Substitutions in a nanobody designed against a Sphingobacterium helix-turn-helix protein

The starting design is a 123-residue nanobody (VHH) modelled against a helix-turn-helix domain-containing protein from Sphingobacterium, possibly a single domain of it. Its CDR2 lies against a basic helix of the target, while CDR3 and the adjoining framework cover a loop and an aromatic patch.

Target sequence: MRRTLMAICRYLIRIIRLLHELKFQITHQETENRRVLCALRDEYADLKQQLSSQVEQETIYRDAEYAMEFIGISESTLARHQRKGQLAVAKIDRGKRYFRQQDLERFKREYWNLPD

Starting nanobody: QVQLVESGGGLAKPGGSLRLSCVATGTLVGVSNAGWYRQAPGKDRELVAEIDDDGDIIYADSVKGRFTISRDDAKNAVYLQMSDLKSEDTAVYYCNIIENRKRGGGNRIRAYWGQGTRVTVSS

Numbering is sequential along each chain, with no antibody scheme applied. The binder's acidic E50, D52, D53, D54 and D56 form salt bridges with a target cluster of R80, R83 and K84. Binder S32 and N100 hydrogen-bond to the target's loop residue Q86, and binder Y37, I98, I109, A111 and W113 gather around the target's Y111.

All structures and binding effects described here are predicted by computation, and none has been measured. Each step alters the binder and is compared with the parent sequence, the best design up to that point.

The first step combines I58L and R108K. In CDR2, I58 rests against target S76 and R80; in CDR3, R108 forms a salt bridge with target E110 while lying near the like-charged R106. The pair is computed to be unfavorable. No reliable binding arrangement emerges, so although both substitutions preserve chemical class and change mainly shape, neither can be singled out as the cause.

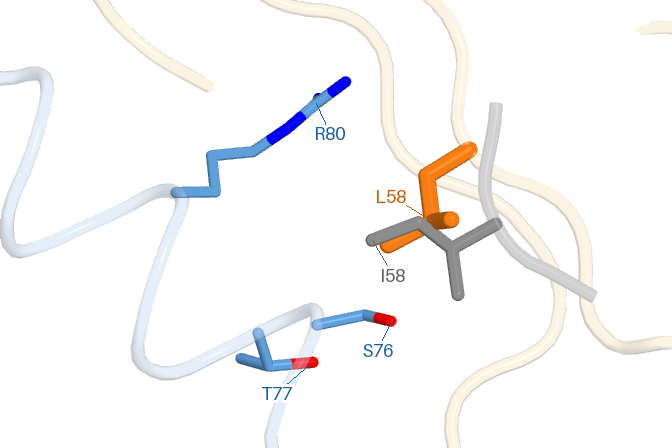
I58L beside target S76, T77 and R80, with the old side chain in gray, the new one in orange and target residues in blue. Throughout, dashed lines are the polar contacts of just the one model drawn; the text follows the consensus of the predictions, so the two can differ.

Step 2 makes I58Y alone, exchanging the aliphatic side chain on target S76 and R80 for an aromatic ring. This is predicted to diminish binding, and the placement of the nanobody becomes uncertain. Together with the leucine variant, it suggests that the starting interface may depend on the shape of isoleucine here.

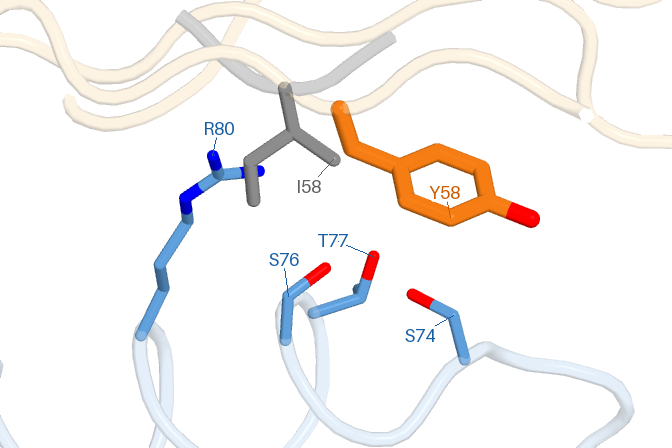
I58Y with target S74, S76, T77 and R80.

Step 3 introduces N107R and I109V in CDR3. N107 lies on target G85, and I109 nestles among target Q86, F107, E110 and Y111. The combination is predicted to be damaging, with no dependable model of the complex. Valine could leave a gap in the packing, or arginine could add positive charge to an already basic neighborhood; the step does not separate these possibilities.

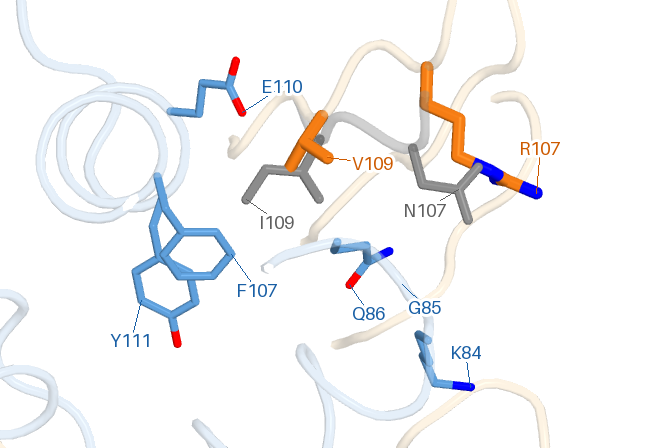
N107R and I109V, overlaid on the earlier pose, with target K84, G85, Q86, F107, E110 and Y111.

In step 4, I98T replaces a CDR3 side chain that presses against target Y111. The computed effect is unfavorable, and the binding mode is unresolved. Threonine keeps the beta branch but is smaller and polar, so it probably offers the tyrosine ring less hydrophobic surface.

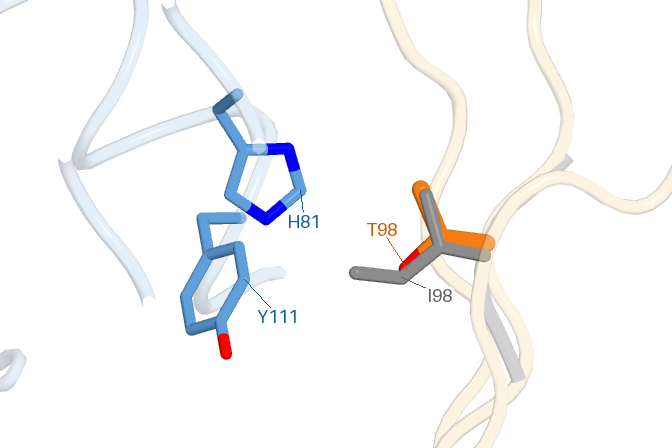
I98T with target H81 and Y111.

Step 5, D52V, concerns a CDR2 aspartate that both contacts and forms salt bridges with target R80 and K84. Valine is predicted to diminish binding and yields no trustworthy pose. It removes a charge and places a branched, nonpolar group among charged residues, and either change could matter.

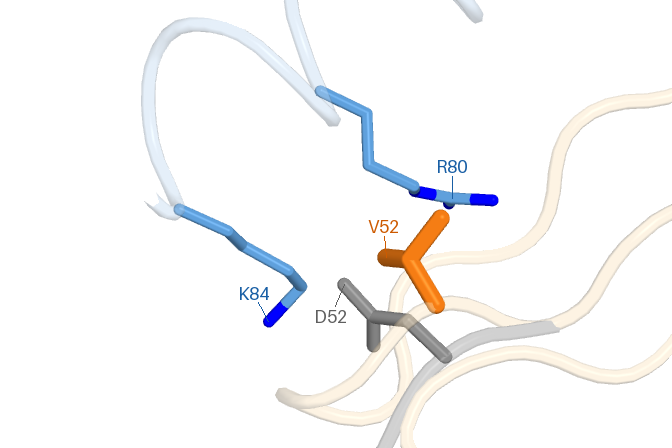
D52V, overlaid on the earlier pose, with target R80 and K84.

Step 6 makes E50W in CDR2, where the glutamate hydrogen-bonds to target T77 and pairs with R80. The substitution is predicted to be damaging. The complex cannot be modelled with confidence, plausibly because a bulky indole replaces neither polar interaction and may crowd the helix.

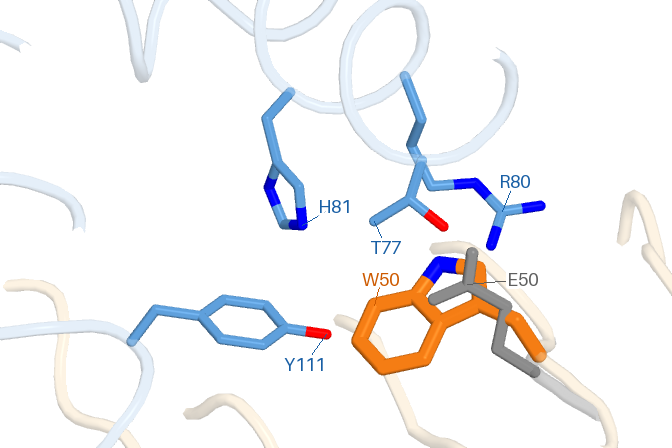
E50W, overlaid on the earlier pose, with target T77, R80, H81 and Y111.

Step 7 pairs I98R with R108A, altering both the residue on target Y111 and the one that meets R106 and E110. Together they are computed to be unfavorable, and no convincing pose is found. Charge at the aromatic patch may be unwelcome, as polarity seemed to be in step 4. Alanine also forfeits the E110 salt bridge, however, even as it removes the like-charge contact.

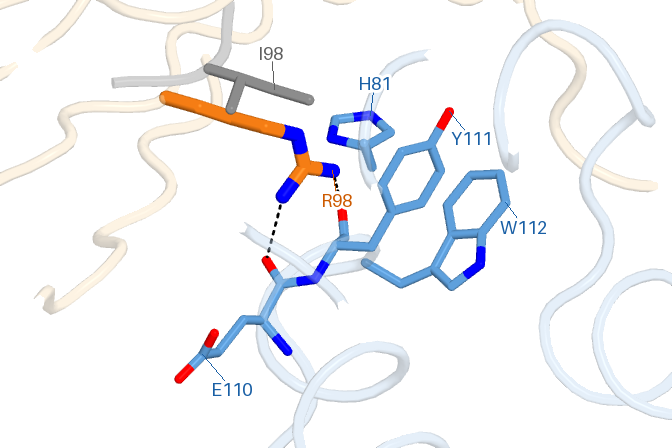
I98R with target H81, E110, Y111 and W112.

Step 8 is S32K, at a CDR1 serine that hydrogen-bonds to target Q86. Predicted binding is diminished, and the nanobody has no well-defined position. A long cationic side chain may be too large for this site, or may be repelled by the nearby target K84.

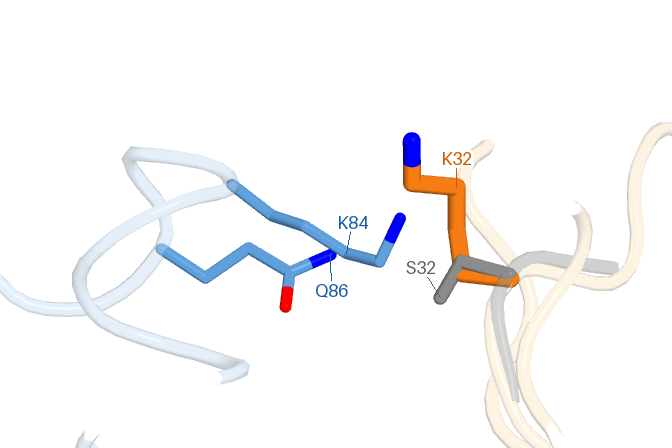
S32K, overlaid on the earlier pose, with target K84 and Q86.

Step 9 lengthens a CDR3 amide through N96Q. The asparagine only grazes target Y111. This substitution is predicted to boost binding, and the variant becomes the parent sequence. Q96 lies against Y111 and hydrogen-bonds to its backbone, while binder W113 gives up its packing on that residue. The extra methylene probably brings the amide within reach of a partner that was too distant for asparagine.

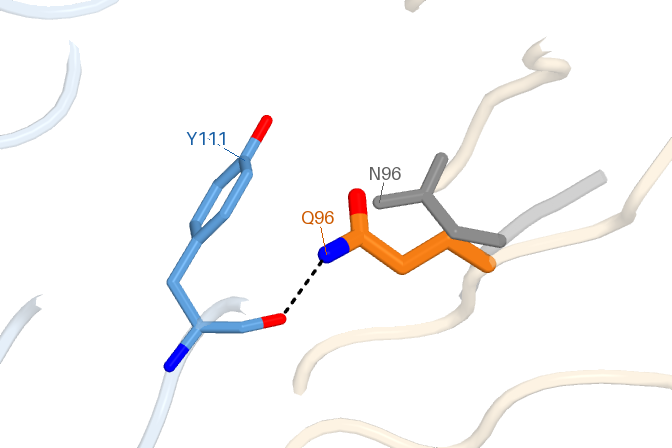
N96Q with target Y111.

Step 10 combines D52Q and Q96L. In the parent sequence, D52 forms salt bridges with target R80, R83 and K84, and Q96 holds the backbone of Y111. The pair is predicted to be severely damaging and leaves no credible pose. Leucine cannot make the side-chain hydrogen bond, and glutamine at 52 is neutral and longer than aspartate. Both parts of the interface are thus altered, in unknown proportions.

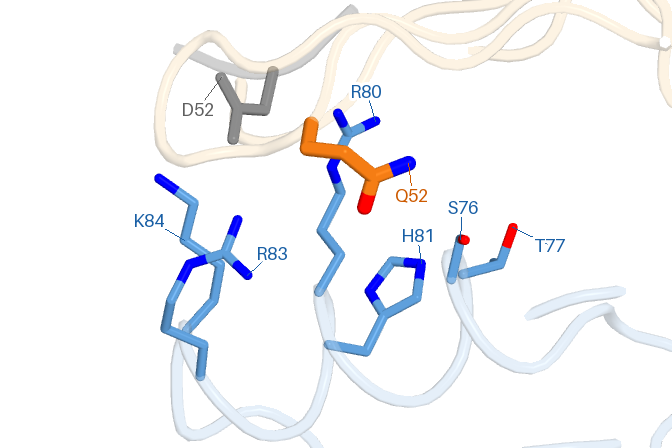
D52Q, overlaid on the earlier pose, with target residues including R80, R83 and K84.

Step 11, A111G, removes a CDR3 methyl group that touches the target's Y111. It is predicted to be tolerated, with essentially no change, and is not adopted. Binder G111 forms a main-chain hydrogen bond with the backbone of target E110. Among other shifts, binder N107 gains a bond to the target K84 backbone, while N33 and N100 lose theirs to target R80 and Q86. Gains and losses appear to balance.

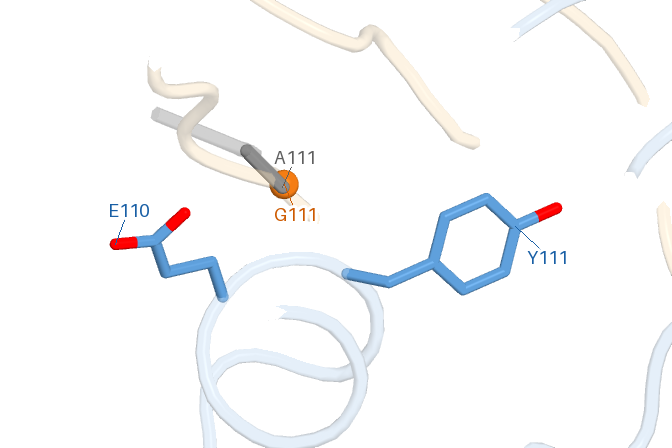
A111G with target E110 and Y111.

Step 12 brings together N33D and R103Y. In CDR1, N33 hydrogen-bonds to target R80 and rests on H81, whereas R103 in CDR3 has no persistent contact with the target. The combination is computed to be favorable, and both substitutions enter the parent sequence. D33 forms a salt bridge with R80, Y103 makes no steady contact either, and binder N107 gains a hydrogen bond to the target K84 backbone. The new ion pair is an attractive explanation, but R103Y also lowers the binder's positive charge, and neither substitution is tested alone.

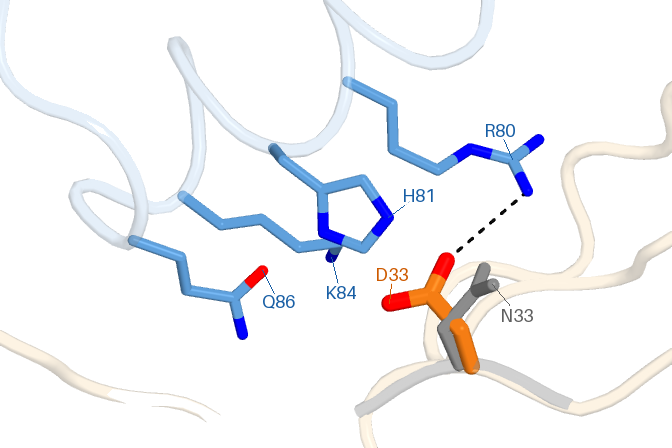
N33D with target R80, H81, K84 and Q86.

Step 13 makes D52E and D53S in CDR2. D52 pairs with target R80 and K84, and D53 with K84. This is predicted to diminish binding sharply. E52 retains its salt bridges and also reaches R83, while S53 scarcely meets K84, which picks up interactions with binder S32 and D33. The contacts alone do not explain so large a decline; loss of the charge at 53 and extra length at 52 are both candidates.

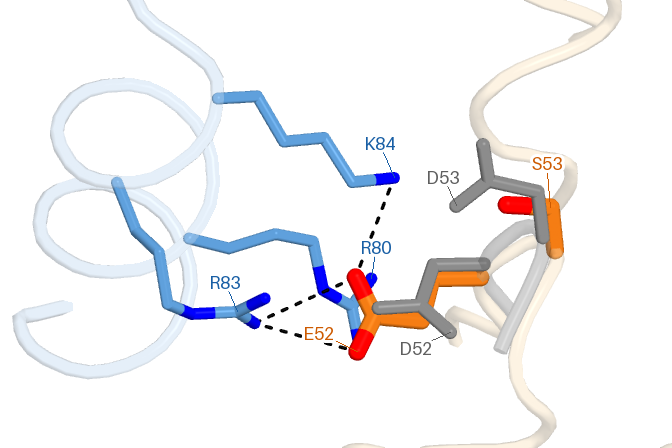
D52E and D53S with target R80, R83 and K84.

Step 14 revisits A111G in the updated parent sequence, where the alanine still lies on target Y111. Again the substitution is predicted to be tolerated without benefit, and alanine stays. The backbone hydrogen bond to target E110 recurs, this time alongside a salt bridge from binder D56 to target R83. Main-chain bonding seems to compensate for the lost methyl in both backgrounds.

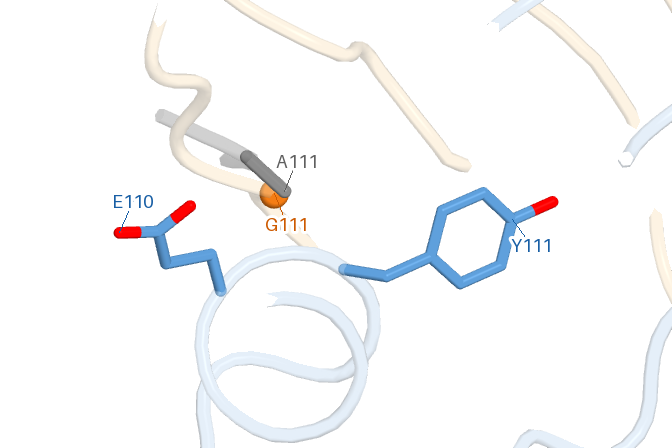
A111G with target E110 and Y111.

In step 15, N107S shortens a CDR3 residue that now hydrogen-bonds to the backbone of target K84 and contacts Q86. The change is computed to be unfavorable. Serine keeps the Q86 contact but loses the hydrogen bond, suggesting that the length and geometry of the asparagine amide suit this site.

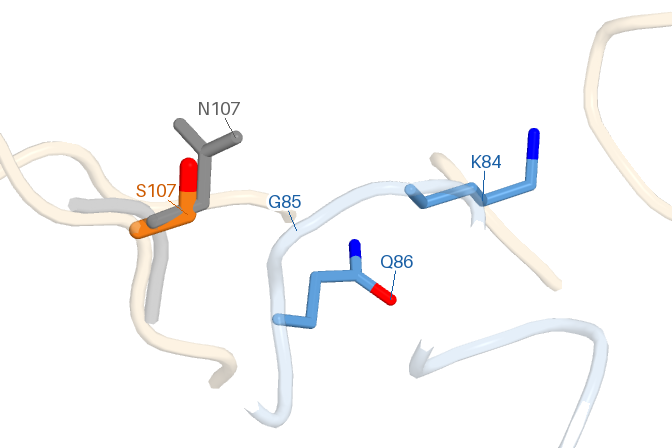
N107S with target K84, G85 and Q86.

Step 16, S32F, places an aromatic ring where the CDR1 serine hydrogen-bonds to target Q86. It is predicted to be highly damaging. F32 finds no stable contact, and the neighboring binder D33 switches its salt bridge from target R80 to K84. Since lysine also fared poorly, large side chains at 32 may disturb the seating of CDR1.

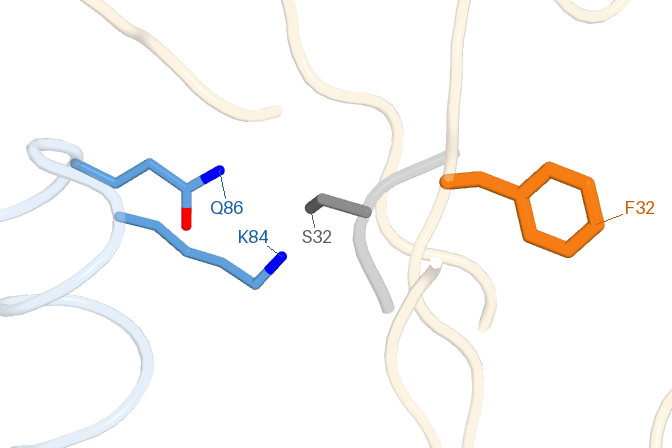
S32F with target K84 and Q86.

Step 17 makes D52G, removing the CDR2 side chain that lies against target R80 and K84 and pairs with both. The substitution is predicted to be advantageous and is carried forward. G52 only brushes R80, but binder D33 now contacts and hydrogen-bonds to target H81, and binder S32 settles against K84. S32 loses its bond to Q86, and binder Y37 disengages from target Y111.

Charge at 52 is therefore dispensable in this background, perhaps because neighboring acids already serve the basic helix. Every variant with valine, glutamine or glutamate here fared worse, so extra room or backbone flexibility may be what counts. That inference is tentative, since the last two came with other substitutions and valine was tested before D33 was present.

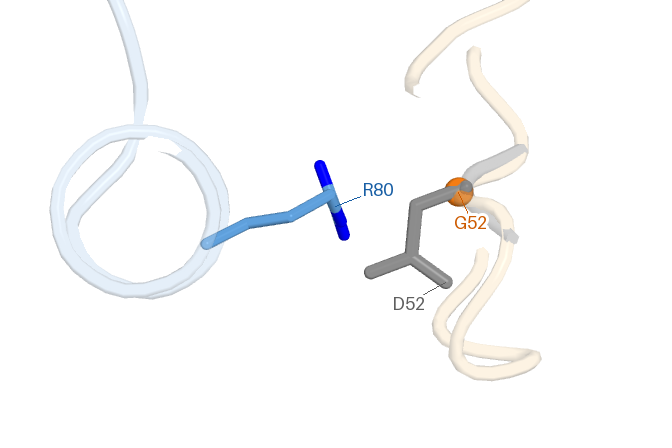
D52G with target R80, with the old binder overlaid on the new pose.

Step 18 is I58Q, at a CDR2 position that now only skims target S74, S76 and T77. Glutamine is predicted to be tolerated, leaving binding about the same, and is not retained. It hydrogen-bonds to S76, but a bond at what is now the margin of the interface may be worth little more than the bonds to water it replaces.

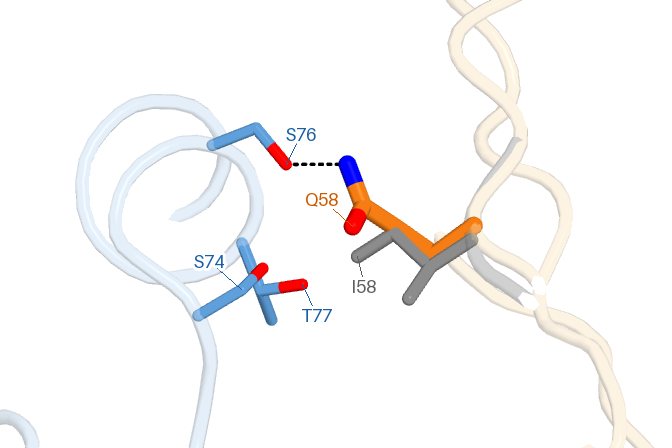
I58Q with target S74, S76 and T77.

The best design overall is that of step 17, carrying N33D, D52G, N96Q and R103Y. It is computed to be far more favorable than the starting design, although its modelled interface is only moderately certain.

Final nanobody: QVQLVESGGGLAKPGGSLRLSCVATGTLVGVSDAGWYRQAPGKDRELVAEIGDDGDIIYADSVKGRFTISRDDAKNAVYLQMSDLKSEDTAVYYCQIIENRKYGGGNRIRAYWGQGTRVTVSS

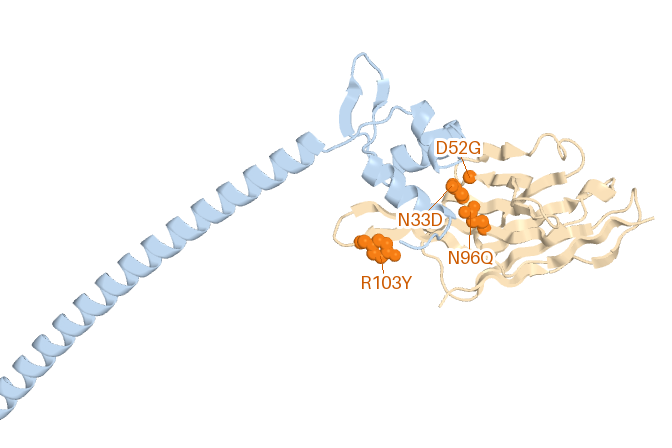
The final complex, with the target in pale blue, the binder in pale orange and side chains that differ from the start as orange spheres.

For this target, the predictions favor an acidic surface facing R80, R83 and K84, supplied by binder D33, E50, D53, D54 and D56, with glycine at 52. Placement seems to matter more than simply adding salt bridges. Around the target's F107, Y111 and W112, they favor hydrophobic packing from binder I98, I109, Y37 and W113, with glutamine at 96 to reach the Y111 backbone. Along target K84 to Q86, the preferred design uses compact polar residues, namely S32, N100 and N107, and its R108 pairs with target E110. Binder position 111 accepts alanine or glycine, and position 58 accepts isoleucine or glutamine in the final background.

The predictions argue against large residues at binder position 32, tryptophan at 50, valine at 52, threonine at 98 and serine at 107, and against tyrosine at 58 in the starting design. Longer side chains at 52, added positive charge at 98 or 107, and replacement of D53, Q96, R108 or I109 also warrant caution, though that evidence comes only from paired substitutions.